# A helical minibinder against a bacterial cupin domain

## The sheet and its rim

How can a pair of helices hold on to a β-sheet? This site, on a bacterial cupin domain-containing protein, presented nonpolar and aromatic side chains ringed by charges. A binder had to cover the middle while accommodating the rim.

The target sequence: MGAGGLNVESADAGEPSLAEAEPDAGGCPEPQIIAAEALKTVAKPWGEERWLAHTNRYAGKILLLKKGHRLSLQYHERKHEVQYIDYGRVKYTLGTAKRPGEYREVVLEAGDVVVLPPGAVHRMEALEDTRFFEVSTPELEDIVRIEDDYGRAGPAL

The 66-residue starting binder: MSDRSFAILFFLAAQEVMAQPEFPPEQLEGLSEEERFELRDEVIERRLEELREFHRELMARRREQQ

Predicted structure:
Amino acid sequence: MGAGGLNVESADAGEPSLAEAEPDAGGCPEPQIIAAEALKTVAKPWGEERWLAHTNRYAGKILLLKKGHRLSLQYHERKHEVQYIDYGRVKYTLGTAKRPGEYREVVLEAGDVVVLPPGAVHRMEALEDTRFFEVSTPELEDIVRIEDDYGRAGPAL
Amino acid sequence: MSDRSFAILFFLAAQEVMAQPEFPPEQLEGLSEEERFELRDEVIERRLEELREFHRELMARRREQQ
């Protein structure tokens, strides 16, 4: 289970807004509209993810990271992703899985971008409440956690 | 243009970069799963250079509005 957080998918968050939309049998899927209050939101120890899209070609998310919290130190085996800082202030720890333990830190702010190819080790720590956008290839369960403040270290299966 | 608009524009451009490329079936014939990922990686890495230039342009426009 790549996400690990299922709170938005709880019974209270399960209001069907567009679940009855049928794909077009002629090979063109129907457009989907998701009401803002029905957007899939996954609670995390550090904040939350809001899923804007997850298709067989890409994924797009908004991530809200609470001041003083940090994500796991992790990398992906196949997934490519980019992250755009919308607002806040965040310290990144960056490296490569090929050189374990050789990391550098940089502080990023609104407008900054991080490009994370497969094998790129990364961790984000919020120095202020931070919102960032993440766009990736669709392998959302492709996470190898190296360190985790919340006891989730290891592959996210 | 507001700060929210820059994030939206970047998101849309990044979406085009990350969308899985399609290859003709004959190009994929005989390739292992790893070799297929290598083809994808090459396309995405090339597209990321275009995204970097777009990001530079966005940030220049943001500075002009500030």
């Amino acid at each position: 289970m790549g996400a690990g957080g299922l709170n938005v998918e709880s019974a209270d968050a399960g209001e069907p807004s567009l679940a009855e939309a049928e794909p077009d049998a002629g090979g063109c899927p129907e457009p989907q509209i998701i009401a803002a209050e029905a957007l899939k939101t996954v609670a995390k120890p550090w904040g939350e993810e809001r899923w804007l899209a997850h298709t067989n070609r890409y994924a797009g998310k908004i991530l809200l990271l609470k001041k003083g919290h940090r994500l796991s130190l992790q990398y992906h085996e196949r997934k490519h992703e980019v992250q755009y800082i919308d607002y806040g202030r965040v310290k990144y720890t960056l490296g490569t899985a090929k050189r374990p333990g050789e990391y550098r830190e940089v502080v990023l702010e609104a407008g900054d971008v991080v490009v994370l190819p497969p094998g790129a080790v990364h961790r984000m720590e919020a120095l202020e409440d931070t919102r960032f956008f993440e766009v990736s290839t669709p392998e959302l369960e492709d996470i190898v956690r190296i360190e985790d403040d919340y006891g989730r270290a290891g592959p996210a299966l | 243009m507001s700060d929210r608009s820059f994030a939206i524009l970047f998101f849309l451009a990044a979406q085009e970069v990350m969308a899985q490329p399609e290859f003709p079936p004959e190009q994929l014939e005989g390739l292992s799963e790893e070799e297929r990922f290598e083809l994808r990686d090459e396309v995405i890495e090339r597209r990321l250079e275009e995204l970097r230039e777009f990001h530079r342009e966005l940030m220049a426009r943001r500075r002009e509005q500030q």

All structures and outcomes here came from computation, not measurement. Each trial altered the best design so far, the template.

Trial 1 was D3Y+F6I+D41H. The binder's Asp3 and Phe6 had grazed target Asp86 and Tyr84, while its Asp41 hydrogen-bonded to target His80. The predicted grip was far looser than the starting design's. No reliable pose emerged; disturbing the His80 bond was one possible cause.

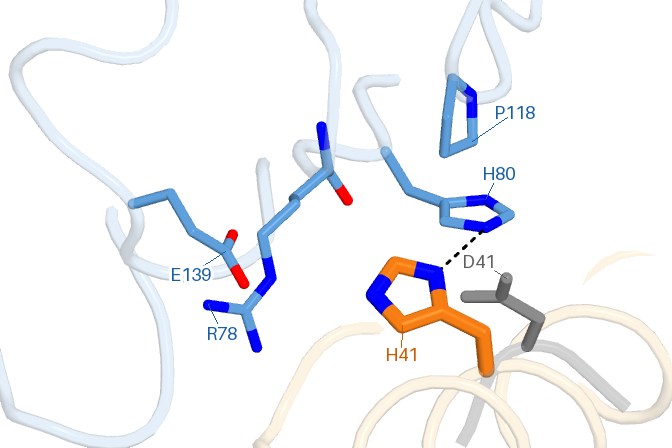
D41H near target Arg78, His80, Pro118 and Glu139, with the old side chain gray, the new one orange and target residues blue. Dashes in these pictures mark polar contacts in a single prediction; the discussion ignores those that don't recur across predictions.

Trial 2 was Q15I+M18Y+F37E. In the binder's first helix, Gln15 had hydrogen-bonded to target Tyr58, and Met18 lay across target His80, Glu81, Val82, Val135 and Ser136; second-helix Phe37 rested on target Arg78. Predicted binding improved, and this became the template. Ile15 packed against Tyr58 and Val135, Tyr18 kept methionine's partners, and Glu37 took over the Arg78 salt bridge from binder Glu34. Nonpolar coverage and charge pairing may both have helped.

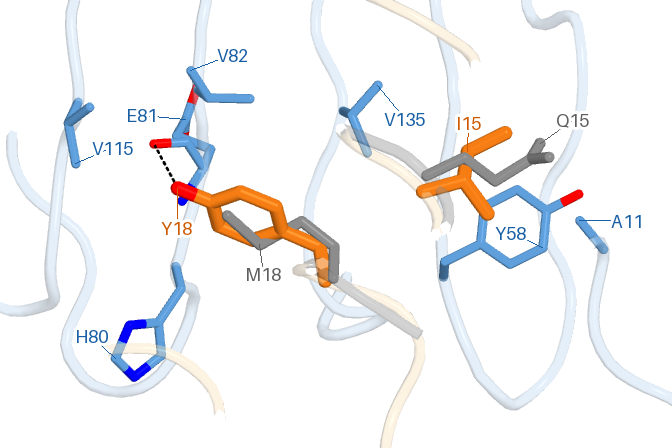
M18Y and Q15I near target Tyr58, His80, Val82 and Val135, with the old binder laid onto the new pose.

## The aromatic middle and the second helix

Trial 3 was F10M+E37A+R40Y. Binder Phe10 had covered target Val82, Tyr84 and Val113; Glu37 and Arg40 formed salt bridges to target Arg78 and Glu139. These substitutions left a far weaker predicted binder, with no dependable pose. Removing a ring and two ion pairs offered several explanations.

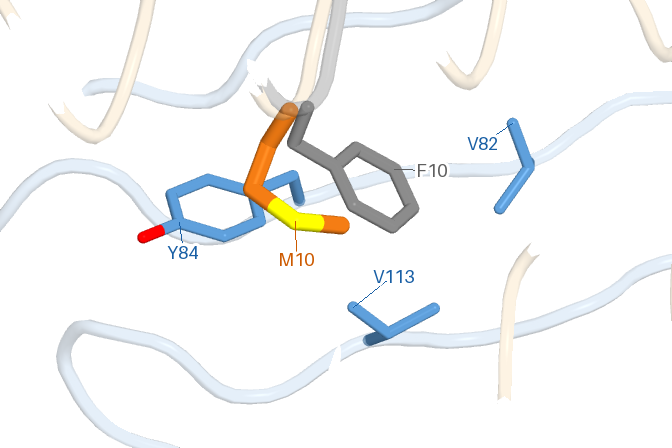
F10M beside target Val82, Tyr84 and Val113, with the variant laid onto the template's pose.

In trial 4, D3E+R4K+F10M, binder Phe10 changed again, along with Asp3 and Arg4, which sat near target Asp86 and Arg131. The binder ended up binding much worse in the model and could not be placed confidently. Since the other two substitutions preserved charge, suspicion fell on losing the flat ring.

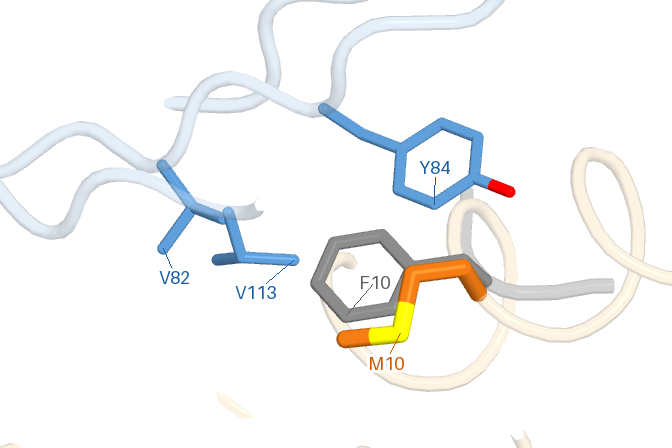
F10M with target Val82, Tyr84 and Val113.

Trial 5 was A14G+E37R+L48N. The binder's Ala14, Glu37 and Leu48 had contacted target Val135, Arg78 and Val115, respectively. The combination greatly hindered predicted binding, leaving the pose uncertain. Glycine can loosen a helix, arginine would repel Arg78, and asparagine is a poor partner for valine.

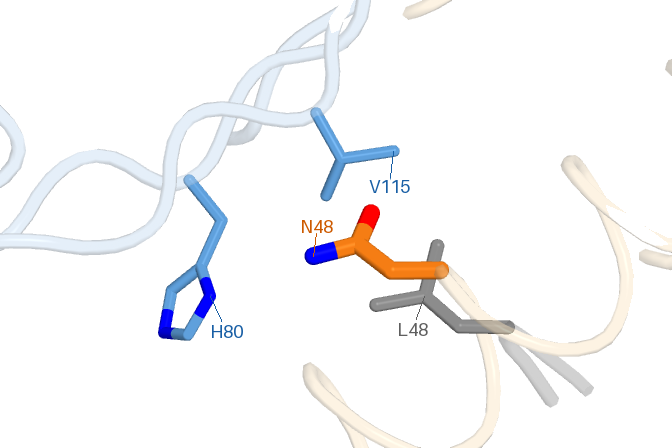
L48N near target His80 and Val115, with the variant laid onto the template's pose.

Trial 6 was F11S+Y18F+P21A. Binder Phe11 had packed against target Leu52, Gly60, Phe133 and Val135, Tyr18 spanned its broad patch, and Pro21 brushed target Arg57. The changes seemed to diminish predicted affinity sharply. Without a trustworthy pose, my best guess was that little serine left the Phe11 site unfilled.

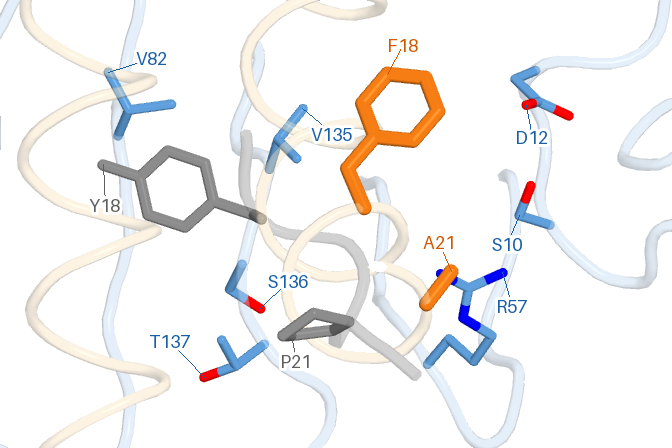
Y18F and P21A near target Arg57, Val82, Val135 and Ser136, with the variant laid onto the template's pose.

Trial 7, F10V+H55N+M59Q, changed binder Phe10 and two second-helix residues. His55 had hydrogen-bonded to the backbone of target Gly111 and touched Val113; Met59 lay against target Tyr84 and Gly111. The modelled grip was much looser, with no convincing pose. Smaller or more polar side chains probably covered this patch poorly.

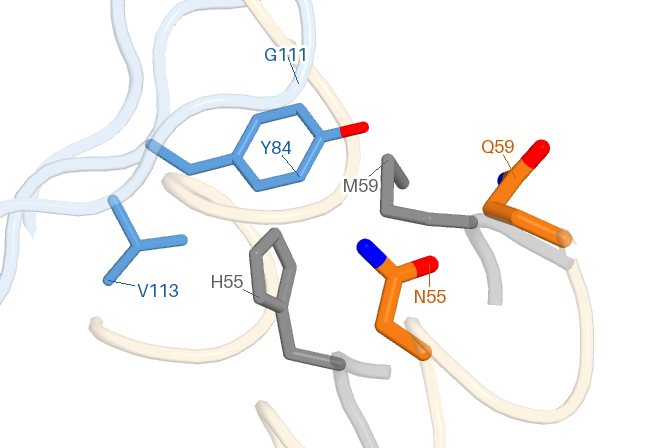
H55N and M59Q near target Tyr84, Gly111 and Val113, with the variant laid onto the template's pose.

Trial 8 was F6W+A13Y+L48I. Binder Phe6 had skimmed target Tyr84, Ala13 had no steady partner, and Leu48 touched target Val115. Computed binding improved over the template, so all three were carried forward. The new residues' contacts were essentially unchanged and did not explain the gain. Elsewhere, binder Glu22 gained a salt bridge to target Arg57, while Arg40 stopped packing on target Thr137.

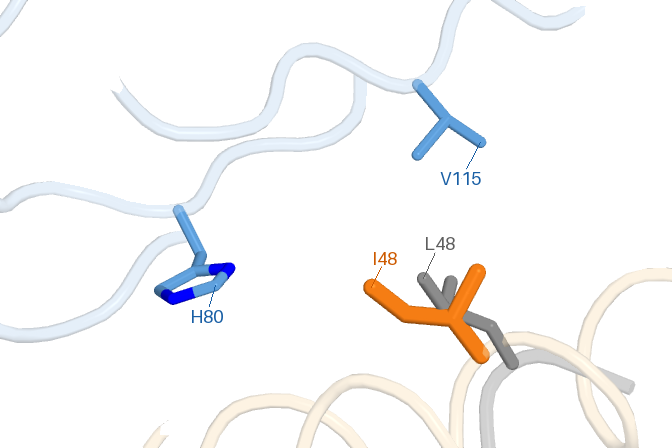
L48I beside target His80 and Val115.

Trial 9 was F11M+A14V+R52M. Binder Phe11 had filled the site around target Phe133, Ala14 touched target Val135, and Arg52 barely reached target Val115. The result was a much weaker predicted binder. Met11 kept Val135 but traded Leu52, Gly60 and Phe133 for Val82 and Tyr84. Val14 and Met52 added contacts, which apparently could not make up for the vacated site.

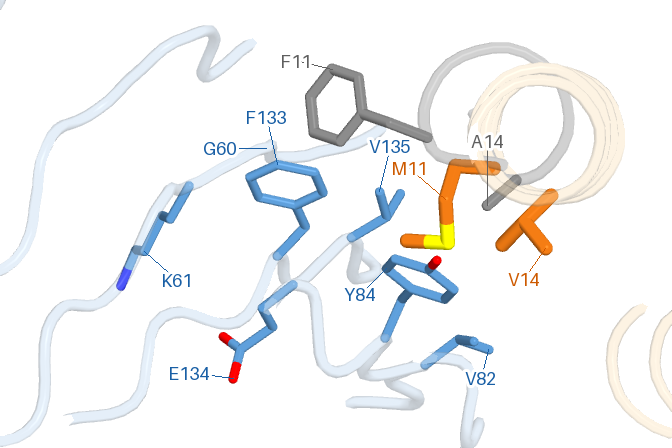
F11M and A14V among target Gly60, Val82, Tyr84, Phe133 and Val135.

## The charged edge and the connecting loop

Trial 10 was D3I+E37D+R40I. Binder Asp3 had grazed target Asp86, Glu37 paired with target Arg78, and Arg40 bound both that residue's backbone and target Glu139. The design came out binding far worse in the prediction, without a credible pose. Isoleucine could supply neither of Arg40's polar bonds, and aspartate may have been too short.

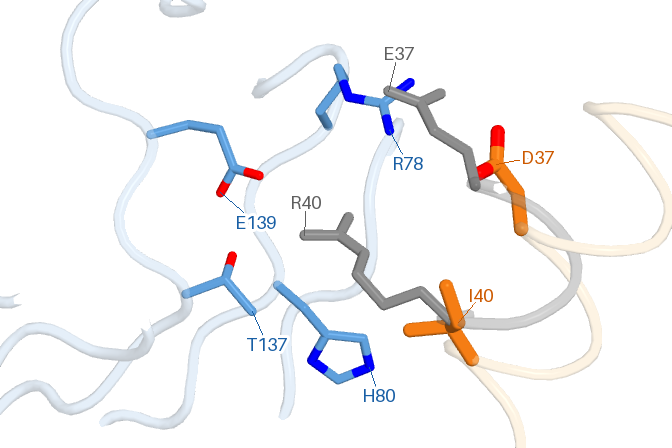
R40I and E37D near target Arg78, His80, Thr137 and Glu139.

Trial 11, I15Q+Y18M+Q20E, restored two starting residues and altered the binder's loop. Ile15 had touched target Tyr58, Tyr18 covered its patch, and Gln20 made backbone hydrogen bonds with target Arg57 and packed on Pro138. Together they strongly hindered predicted binding. Met18 kept the same partners, and Glu20 retained the backbone bonds but lost Pro138 and sat near target Glu139. Repulsion may have compounded the reversions.

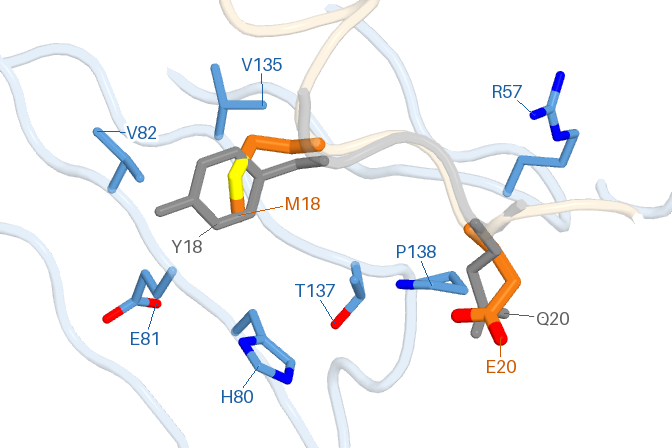
Y18M and Q20E near target Arg57, His80, Val82, Val135 and Pro138.

Trial 12 was R4L+I44F+R62H. Binder Arg4 had leaned on target Tyr87, Ile44 on target His80, and Arg62 hydrogen-bonded to the backbone of target Ala110. Predicted affinity appeared to fall steeply, and no pose was secure. Phenylalanine may have crowded His80, or histidine fallen short of Ala110.

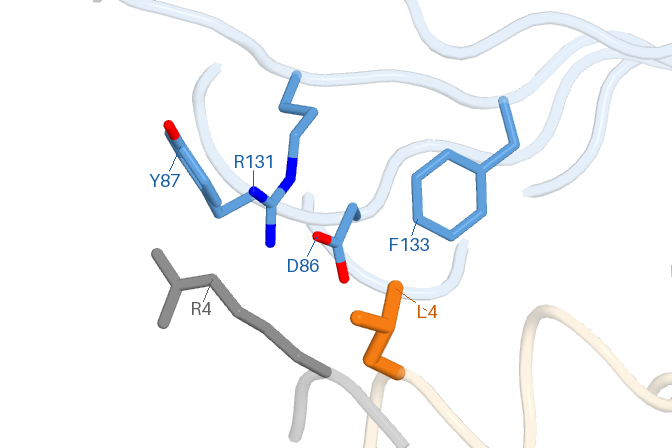
R4L near target Asp86, Tyr87, Arg131 and Phe133.

Trial 13 was F10M+Q20M+R62L, replacing the binder's ring over target Val82, its loop contact with target Arg57 and its donor to target Ala110. The expected grip was far looser, and the placement unresolved. Methionine could still make backbone bonds at position 20, so the lost ring or donor seemed likelier causes.

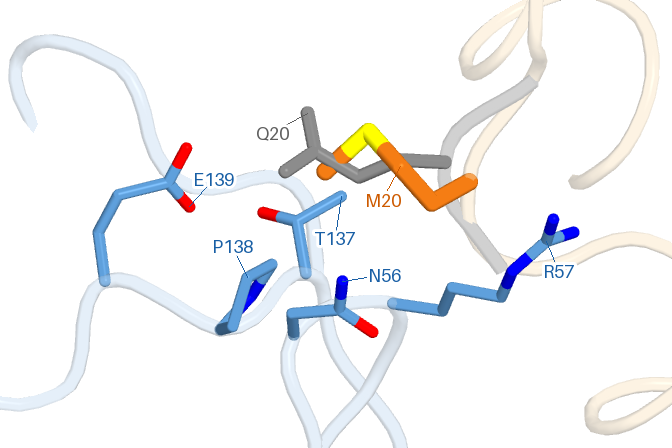
Q20M near target Asn56, Arg57, Pro138 and Glu139.

Trial 14 was R4D+I15M+E37Q. Binder Arg4 had touched target Tyr87, close to the like charge of Arg131; Ile15 contacted target Tyr58, and Glu37 paired with target Arg78. Modelled binding deteriorated, though less drastically. Asp4 formed a salt bridge with Arg131 but approached target Asp86, and Met15 packed on Tyr58 and Val135. Gln37 made no salt bridge, and binder Arg40 lost both polar bonds, which probably outweighed the new pair.

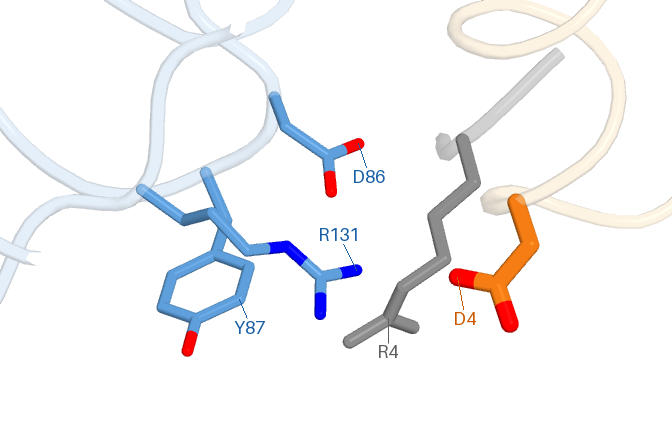
R4D among target Asp86, Tyr87 and Arg131.

Trial 15 was A19D+E22K+D41L. Binder Ala19 had touched target Arg57 and Tyr58, Glu22 paired with that arginine, and Asp41 bonded to target His80. This left a considerably weaker binder by prediction. Asp19 gained a salt bridge to Arg57, but Lys22 put positive charge beside it, and Leu41 exchanged His80 for target Pro118. Binder Gln20 and Arg40 each lost a bond to the target backbone, suggesting a disturbed rim.

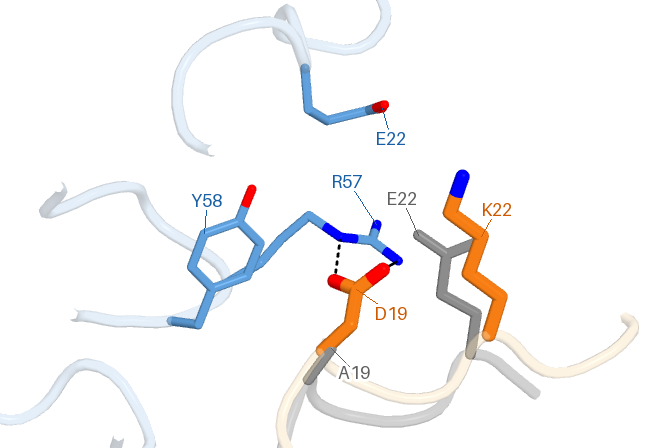
A19D and E22K near the target's Arg57, Tyr58 and its own Glu22.

## The first helix against the sheet

Trial 16 was F10M+A19Q+R62F. The binder's Phe10, Ala19 and Arg62 had contacted the target around Val82, Arg57 and Ala110, respectively. The variant was predicted to bind much worse and had no settled pose. Every methionine tried at position 10 had accompanied a large loss, although never alone.

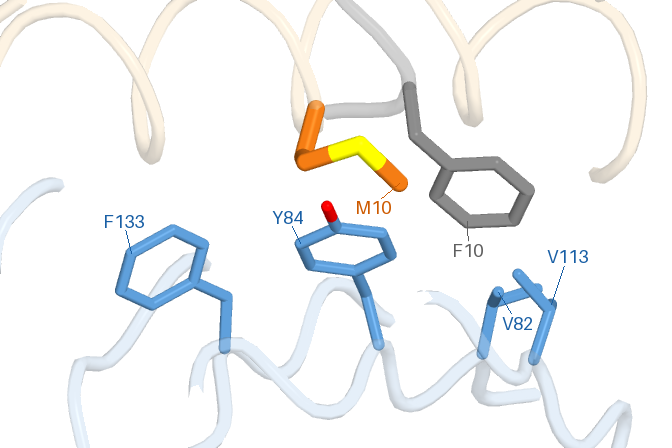
F10M near target Val82, Tyr84, Val113 and Phe133.

Trial 17 was A7F+F11Y+I15L. Binder Ala7 had nestled against target Tyr84, Asp86 and Phe133, Phe11 occupied its nonpolar site, and Ile15 touched target Tyr58. The set severely hindered computed binding. With no reliable pose, I could only infer crowding at position 7 or an unwelcome hydroxyl at 11.

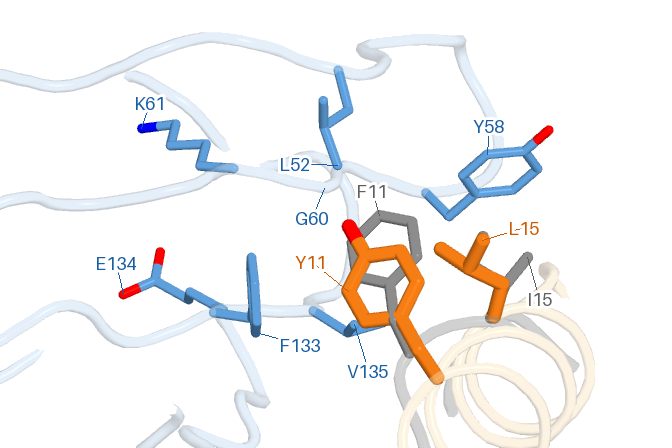
F11Y and I15L near target Leu52, Tyr58, Gly60, Phe133 and Val135.

Trial 18 was R4E+A14L+R62E. Binder Arg4 had touched target Tyr87, Ala14 sat against target Val135, and Arg62 bonded to target Ala110. Modelled affinity seemed to drop greatly, and the pose was indeterminate. Leucine may have propped the helix off the sheet, while glutamate could not replace arginine as a donor.

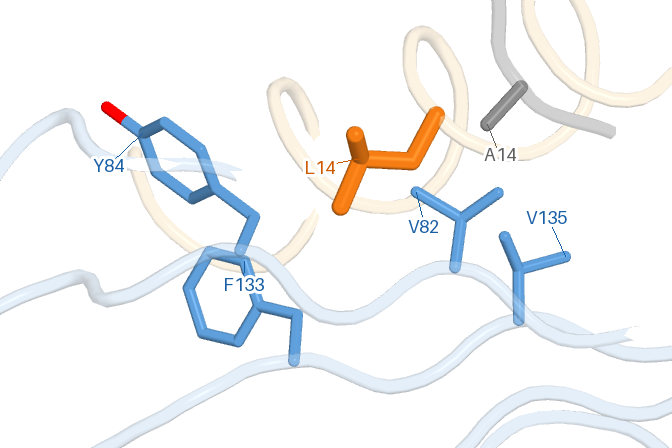
A14L near target Val82, Tyr84, Phe133 and Val135.

## The whole interface

The best design came from trial 8. It carried F6W+A13Y+Q15I+M18Y+F37E+L48I, had a confidently modelled interface and was predicted to bind better than the start.

Its sequence: MSDRSWAILFFLYAIEVYAQPEFPPEQLEGLSEEEREELRDEVIERRIEELREFHRELMARRREQQ

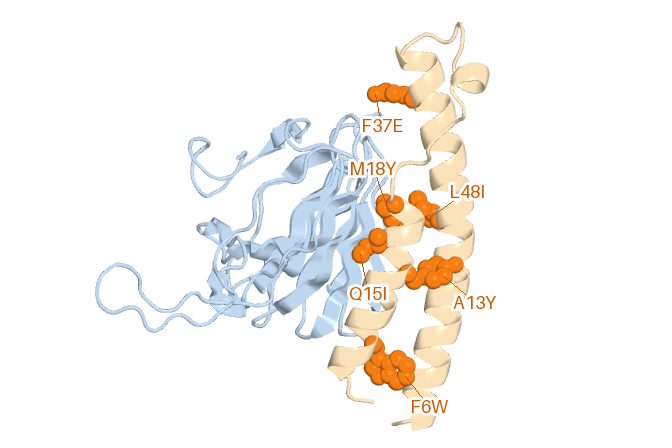
The final complex, with the target pale blue, the binder pale orange and side chains differing from the start as orange spheres.

What did this target want? Substitutions always came in threes, so each preference remained an inference. On the sheet, the predictions favored phenylalanine at binder positions 10 and 11, over target Val82 and Phe133, flanked by small alanines at 7 and 14. Ile15 and Tyr18 extended that cover, while Ile44, Ile48 and Met59 supplied nonpolar packing from the second helix.

At the rim, they favored binder Glu22 and Glu37 opposite target Arg57 and Arg78, Arg40 opposite target Glu139, and Asp41 beside target His80. Neutral Gln20 suited the loop, and binder His55 and Arg62 provided hydrogen bonds to the target backbone. The predictions argued against replacing the two central rings, enlarging the close-packed alanines, adding like charges around Arg57, Arg78 or Glu139, and gaining one salt bridge at the expense of established polar contacts.